Tuning an antibody against an addiction module antidote protein

The target was an addiction module antidote protein from Gammaproteobacteria. Its site spanned the N-terminal loop and the following helices and loops, with a hydrophobic patch beside a run of acidic residues. The binder was an antibody Fv.

Target sequence: MTDKLIPFDIVDYLDSEEAIAEYLSQVQAEGDPDELQRALIYVAKAREILRAKSERSSLDIKPAE

Starting design: VH: QVQLVQSGAEVKKPGASVKVSCKASGYSFRFNFINWMRQAPGQGLEWMGWIRPIARETKYADKFQGRVTFTLDTSISTAYMELSRLRSDDTAVYYCARATITGSRPPRYWGQGTLVTVSS VL: DVVMTQSPLSLPVTLGQPASISCRSSQSLLYSDGNNYLHWYLQKPGQSPQLLIYKASKRFSGVPDRFSGSGSGTDFTLKISRVEAEDVGVYYCMQTLQEPYTFGQGTKLEIK

Predicted complex (target, then binder):
Amino acid sequence: MTDKLIPFDIVDYLDSEEAIAEYLSQVQAEGDPDELQRALIYVAKAREILRAKSERSSLDIKPAE
Amino acid sequence: QVQLVQSGAEVKKPGASVKVSCKASGYSFRFNFINWMRQAPGQGLEWMGWIRPIARETKYADKFQGRVTFTLDTSISTAYMELSRLRSDDTAVYYCARATITGSRPPRYWGQGTLVTVSS
Amino acid sequence: DVVMTQSPLSLPVTLGQPASISCRSSQSLLYSDGNNYLHWYLQKPGQSPQLLIYKASKRFSGVPDRFSGSGSGTDFTLKISRVEAEDVGVYYCMQTLQEPYTFGQGTKLEIK
């Protein structure tokens, strides 16, 4: 039962490096080490999704026939 | 430095509505919760609900469901609480407060409060 | 709803002496992440509430170390090791594990 306190997947909203930086800046300003550790896990997942989307987009772009 | 500045005191008659504004500065508006609480004169604190700006998701305490609406204007980092069909026991100081989107969930920074007086 | 019960409701204290406030919840506030979602606030006369302790025992930024929190599950305590004049006000515990979020009734701390 992870993150059931608020049924919400933050990873869906970390859709760019700018969004990630803003999120991390906010979490760091709160000064809670446990929260920062969880936030880093979410950021790692978000970056994996961003890399996968970039790879799929490249594969979907074919040379003109 | 986080600040939440609320609109001024209001006097209303029973049956009217009131809309309290809460302007936030000094933090990421989209990655936080805005909670709303109230405190009747000489009484304790009561949670009314929250809104999440990033998802535009709301939660209302059952007691206020159907009478309260939380809205946002993200262009000016402002949250609003509207309470309708006012009655005398809605007389209270209303507070907005910021909590993080994840983690500990306590409202950490509170606005200065808005006195709403409901009298005939 | 989770009922939060504070004791005492009135707490006269001599300056420089310790103070202790109890908060009990009708349900456990311990979550699966190992944290208790119980928080303490002070509302000084004429002011908005200010956060003192979050997750039962963590001091919020700028809070003097004479304030400490302890407890787990359903029983929680706020302690002030040496009460100072600026500590006067009403103390509230609050839970944020389960909606609706709920507060204790408040404990009014006064200097006698």

All structures and mutation effects here were predicted by computer, not measured. H: and L: mark the antibody's heavy and light chains, and unprefixed residues belong to the target. Numbering is sequential along each chain.

The first variant, H:R98Y with H:T102K, weakened predicted binding relative to the start. In CDR-H3, H:Arg98 had formed a salt bridge with Glu30, and H:Thr102 had hydrogen-bonded to Glu35. The variant could not be placed reliably on the target. Losing the charge pair or crowding the loop with a long lysine could have been responsible.

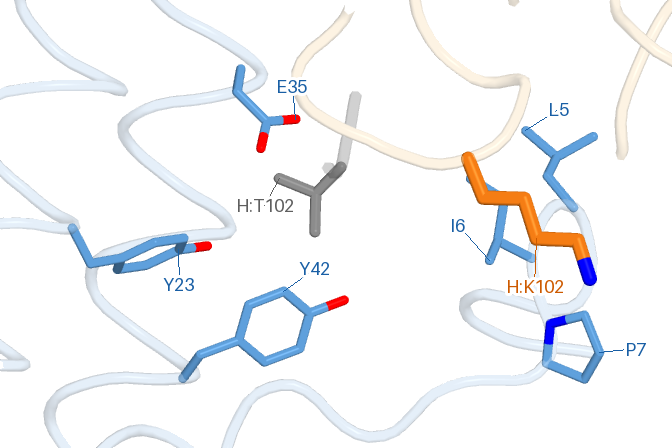
H:T102K laid onto the earlier pose near Leu5, Tyr23 and Glu35, with the old side chain gray, the new one orange and target residues blue. Dashes in these pictures mark polar contacts in a single prediction; only those that persist from model to model count as bonds in the text.

With H:N32I and H:T100A, modelled engagement of the target waned compared with the start. H:Asn32 in CDR-H1 had hydrogen-bonded to Gln26, which isoleucine only grazed. H:Thr100 had rested against Glu30, whereas alanine just brushed Glu35. The L:Asp33 salt bridge to Arg38 also disappeared. Both mutations removed polar groups facing polar partners, a plausible cost.

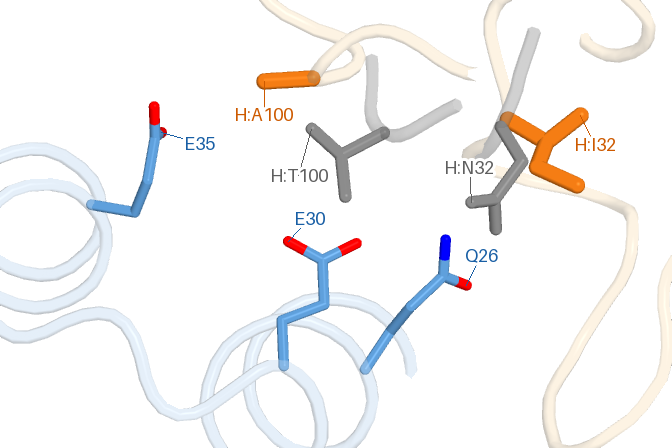
H:T100A and H:N32I with Gln26, Glu30 and Glu35.

On a quick pass, H:F33M plus H:G103N seemed to help predicted binding, and this became the best design so far. Neither H:Phe33 nor its replacement held a steady target contact, and H:Asn103, like the glycine, only skimmed the surface. Nearby, H:Arg105 traded contact with Leu5 for a salt bridge to Glu35. CDR-H3 may have settled differently, but neither mutation could be credited alone.

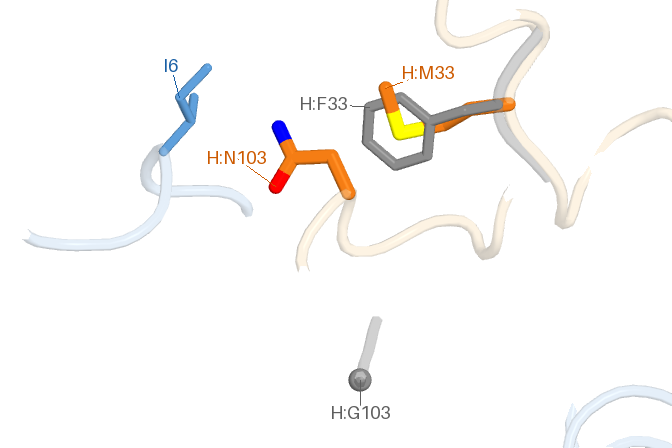
H:G103N and H:F33M with Ile6, the old binder laid onto the new pose.

Think of H:R52K with L:K55S as neutral for predicted binding; the pair was not kept. H:Arg52 in CDR-H2 had leaned on Phe8, which lysine hardly reached, and serine gave up the salt bridge that L:Lys55 then made with Glu35. The pose shifted, bringing H:Thr102 against Ile10 and taking H:Thr100 off Glu30, so gains and losses may have cancelled.

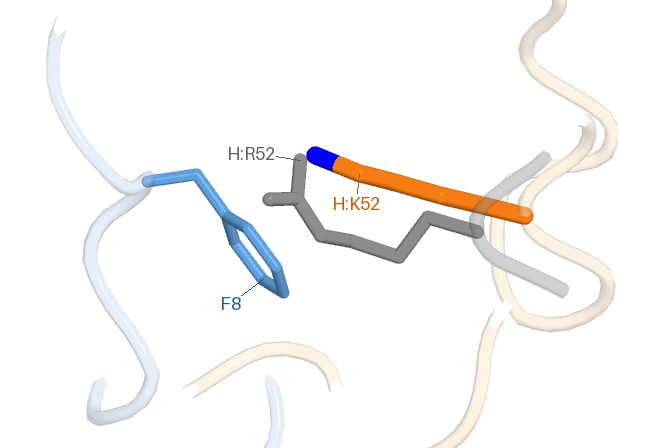
H:R52K beside Phe8.

For H:F31S with H:A55W, the computed call was binding greatly weakened relative to the best design so far. H:Phe31 in CDR-H1 had nestled among Ile10, Leu14, Ala19, Glu22 and Tyr23, while H:Ala55 sat against Tyr13. No trustworthy pose emerged for the variant. Serine would probably leave that largely hydrophobic pocket empty, and tryptophan might not fit where alanine had, but the effects were not separated.

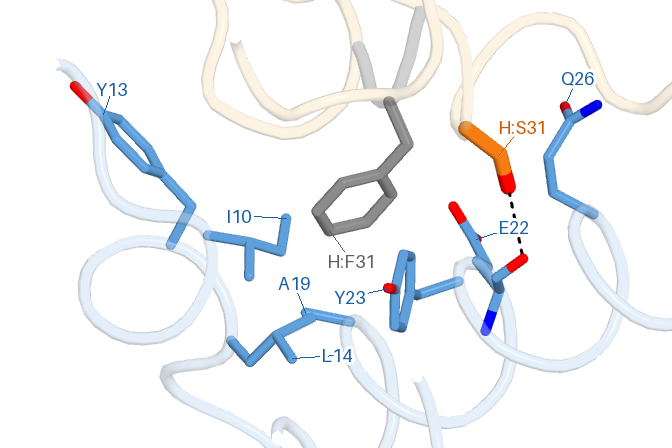
H:F31S among Ile10, Leu14, Ala19, Glu22 and Tyr23.

Predicted engagement by the variant carrying H:R98K and L:K58R intensified, and both mutations were carried forward. H:Lys98 kept the Glu30 salt bridge but dropped arginine's hydrogen bond to Gln26. In CDR-L2, L:Arg58 paired with Asp32 and Asp34 just as lysine had. Elsewhere, H:Thr102 gained contact with Ile10 and L:Tyr54 lost a hydrogen bond to Asp32. Both swaps preserved positive charge facing acidic residues, though the contacts did not clearly explain the gain.

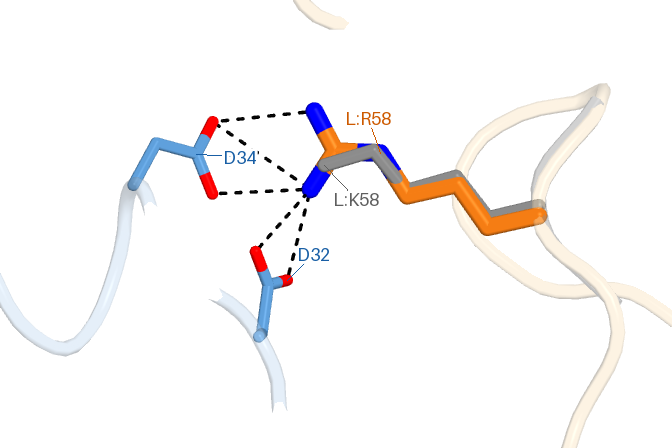
L:K58R with Asp32 and Asp34.

At first look, H:R52V with H:T102S seemed binding-neutral in the prediction, so the best design so far stood. Valine maintained the contact with Phe8. Serine, lacking threonine's methyl group, lost Ile10 and made only glancing contact with Ile6 and Glu35. H:Trp50 newly met Pro7, and L:Tyr31 hydrogen-bonded to the Asp3 backbone, perhaps offsetting that loss.

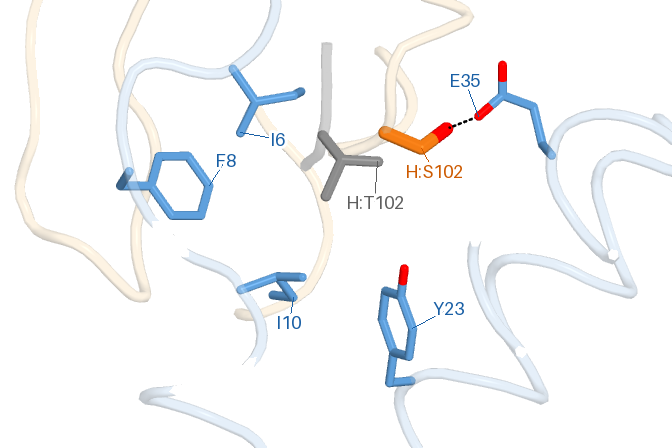
H:T102S with Ile6, Phe8, Ile10, Tyr23 and Glu35.

L:N35K is best read as a neutral mutation for modelled binding, and it was not adopted. In CDR-L1, L:Asn35 had scarcely reached Asp34, while lysine formed a salt bridge with it. Surface charge pairs often gain little once the cost of shedding water and fixing a flexible side chain is paid, which may have applied here.

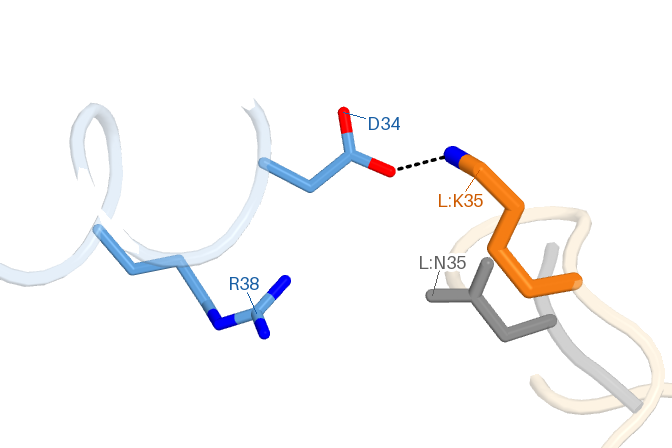
L:N35K with Asp34 and Arg38.

H:S28Y together with H:I101N sharply weakened predicted binding against the best design so far. Tyrosine stayed against Glu22 and Gln26 but lost the hydrogen bond from H:Ser28 to Glu22. H:Ile101 had lain across Phe8 and Ile10, and asparagine retained only Phe8. The L:Asp33 salt bridge to Arg38 also went, though polar contacts appeared elsewhere. Putting an amide on the hydrophobic patch was a likely penalty, but the tyrosine may have contributed.

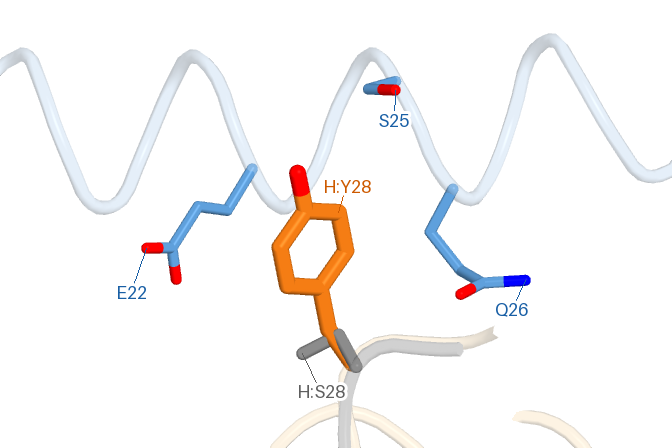
H:S28Y with Glu22, Ser25 and Gln26.

Computed engagement by the H:I54W variant fell steeply. H:Ile54 in CDR-H2 had touched both Phe8 and Tyr13, whereas tryptophan touched only Tyr13. The pose moved, separating H:Thr100 from Glu30 and breaking the H:Arg105 salt bridge to Glu35. The indole was probably too bulky here, disturbing CDR-H3 contacts as the antibody made room.

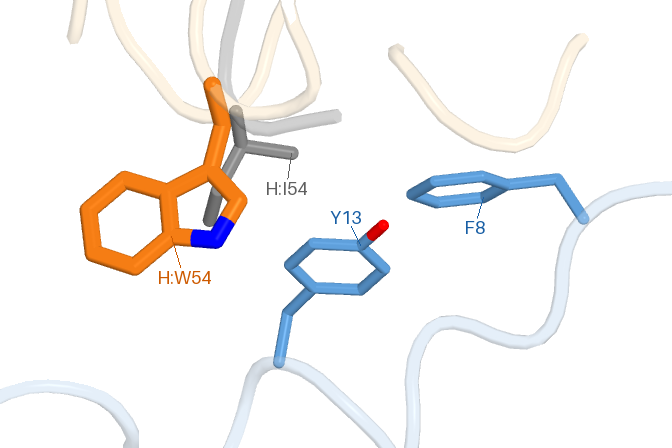
H:I54W with Phe8 and Tyr13.

Taken alone, H:R52V seemed to help predicted binding, and it joined the best design so far. Valine sat against Phe8 as arginine had. H:Trp50 gained Pro7, H:Asn103 gained Leu5 and H:Thr102 moved from Ile10 to Glu35, while H:Ile54 lost Phe8 and H:Arg105 lost its Glu35 salt bridge. A compact nonpolar side chain plausibly suited Phe8 better than a long charged one. The same mutation had been neutral alongside H:T102S on this background, suggesting that the serine had cancelled its benefit.

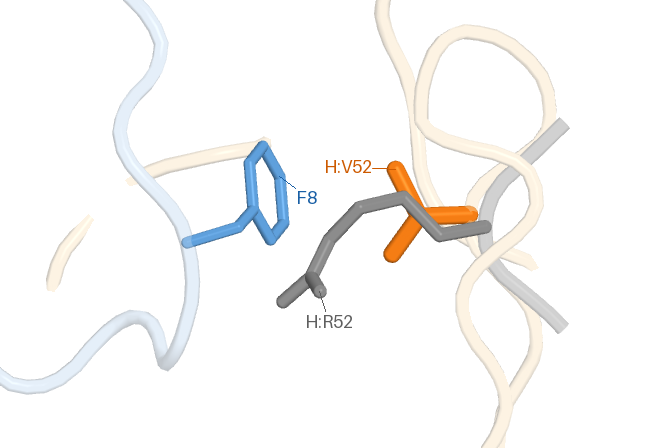
H:R52V beside Phe8.

Think of H:A99S plus L:N35K as making no real difference to expected binding; neither was retained. Neither H:Ala99 nor the serine made a lasting target contact. L:Lys35 lay against Asp34 and again formed a salt bridge with it.

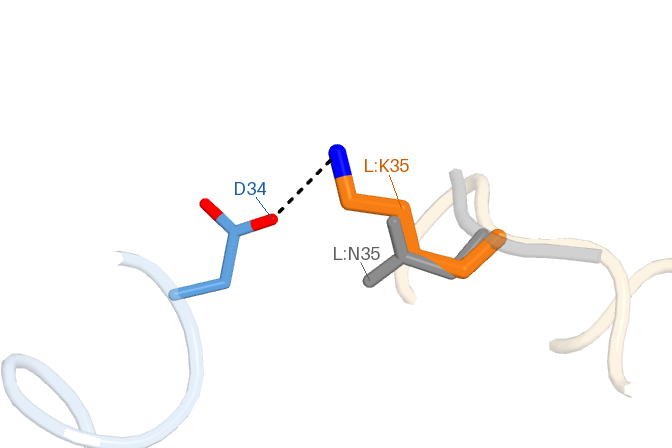
L:N35K beside Asp34.

L:N35K alone, now on the background containing H:Val52, left predicted binding essentially unchanged and was set aside. Lysine once more replaced a faint contact with a salt bridge to Asp34. This made it unlikely that H:A99S had been hiding a benefit.

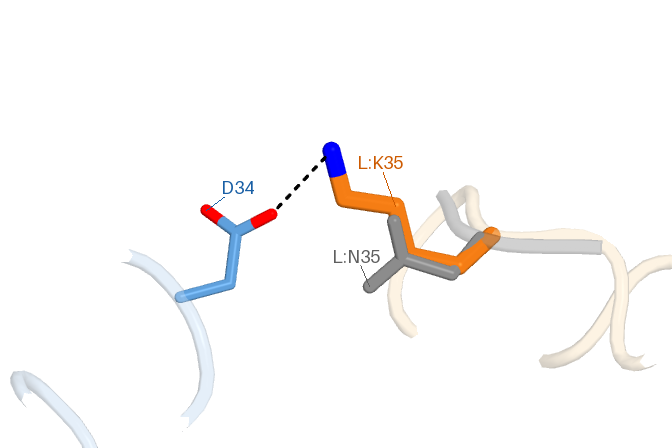
L:N35K and the target's Asp34.

Modelled engagement by the H:R108N variant persisted about unchanged, and arginine stayed. H:Arg108 in CDR-H3 had rested against Glu30 without a salt bridge at this stage, and asparagine made no consistent contact. That touch was apparently dispensable, perhaps because other CDR-H3 residues also engaged Glu30.

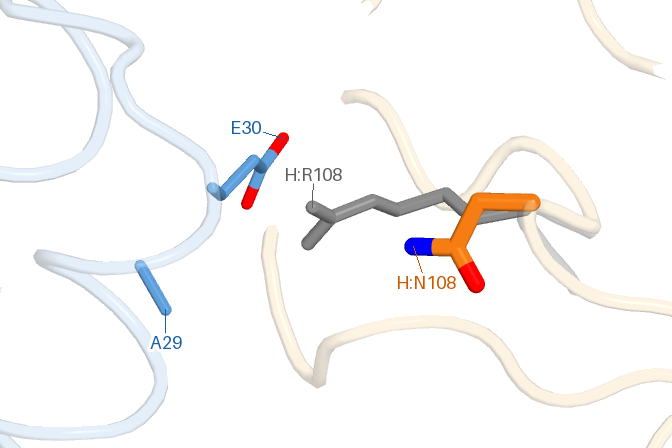
H:R108N with Ala29 and Glu30.

A quick pass on L:T96S suggested that it hurt predicted binding, and it was dropped. H:Thr102 gained a hydrogen bond to Glu35, and the new serine in CDR-L3 brushed Leu5, where L:Thr96 had made no regular contact. These contacts did not explain the decline; threonine may have helped support the loops.

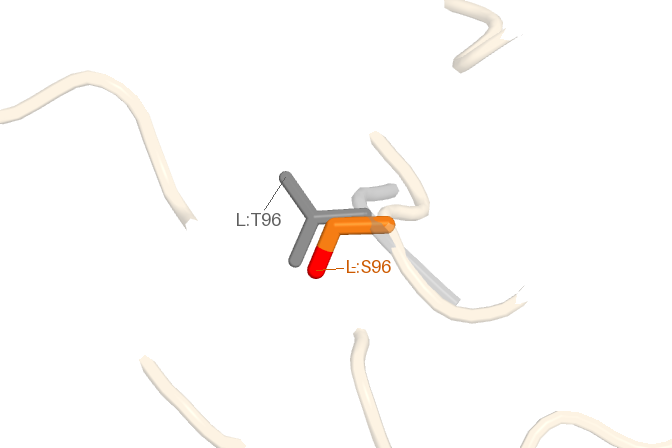
L:T96S, with no target residue close enough to draw.

The best design overall carried H:F33M, H:R52V, H:R98K, H:G103N and L:K58R. It was predicted to bind far better than the start, with a confidently modelled interface.

Final design: VH: QVQLVQSGAEVKKPGASVKVSCKASGYSFRFNMINWMRQAPGQGLEWMGWIVPIARETKYADKFQGRVTFTLDTSISTAYMELSRLRSDDTAVYYCAKATITNSRPPRYWGQGTLVTVSS VL: DVVMTQSPLSLPVTLGQPASISCRSSQSLLYSDGNNYLHWYLQKPGQSPQLLIYKASRRFSGVPDRFSGSGSGTDFTLKISRVEAEDVGVYYCMQTLQEPYTFGQGTKLEIK

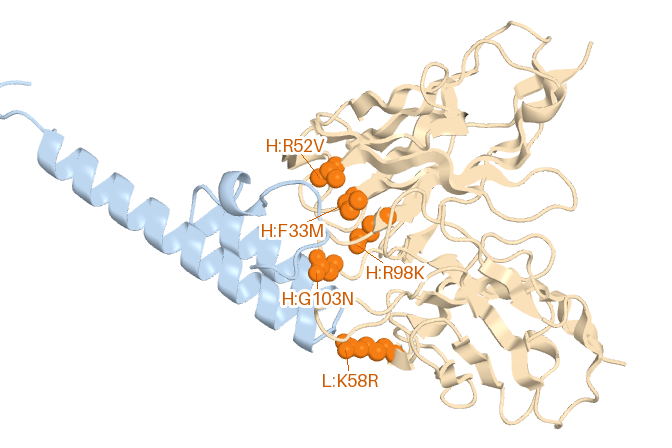
The final complex, with the target pale blue, the binder pale orange and side chains that differ from the start as orange spheres.

On the target's hydrophobic patch, the predictions favored nonpolar side chains of fitting size: aromatic H:Phe31 among Ile10, Leu14 and Tyr23, H:Ile101 against Ile6, Phe8 and Ile10, and compact H:Val52, H:Ile54 and H:Ala55 around Phe8 and Tyr13. Of these positions, only H:52 and H:54 were tested singly.

Along Glu22, Gln26, Glu30 and Glu35, the favored design offered small hydrogen-bonding residues, namely H:Ser28, H:Asn32, H:Thr100, H:Thr102 and H:Ser104, while H:Asn103 reached the backbone of Asp3 and Leu5. It also kept positive charge at H:98 and at L:58, the latter facing Asp32 and Asp34. An extra salt bridge from L:35 brought no predicted gain. The predictions argued against bulk at H:54, against trimming L:Thr96 and, on the weaker evidence of paired mutations, against making the hydrophobic anchors polar or stripping polar groups from the residues facing Gln26 and Glu30.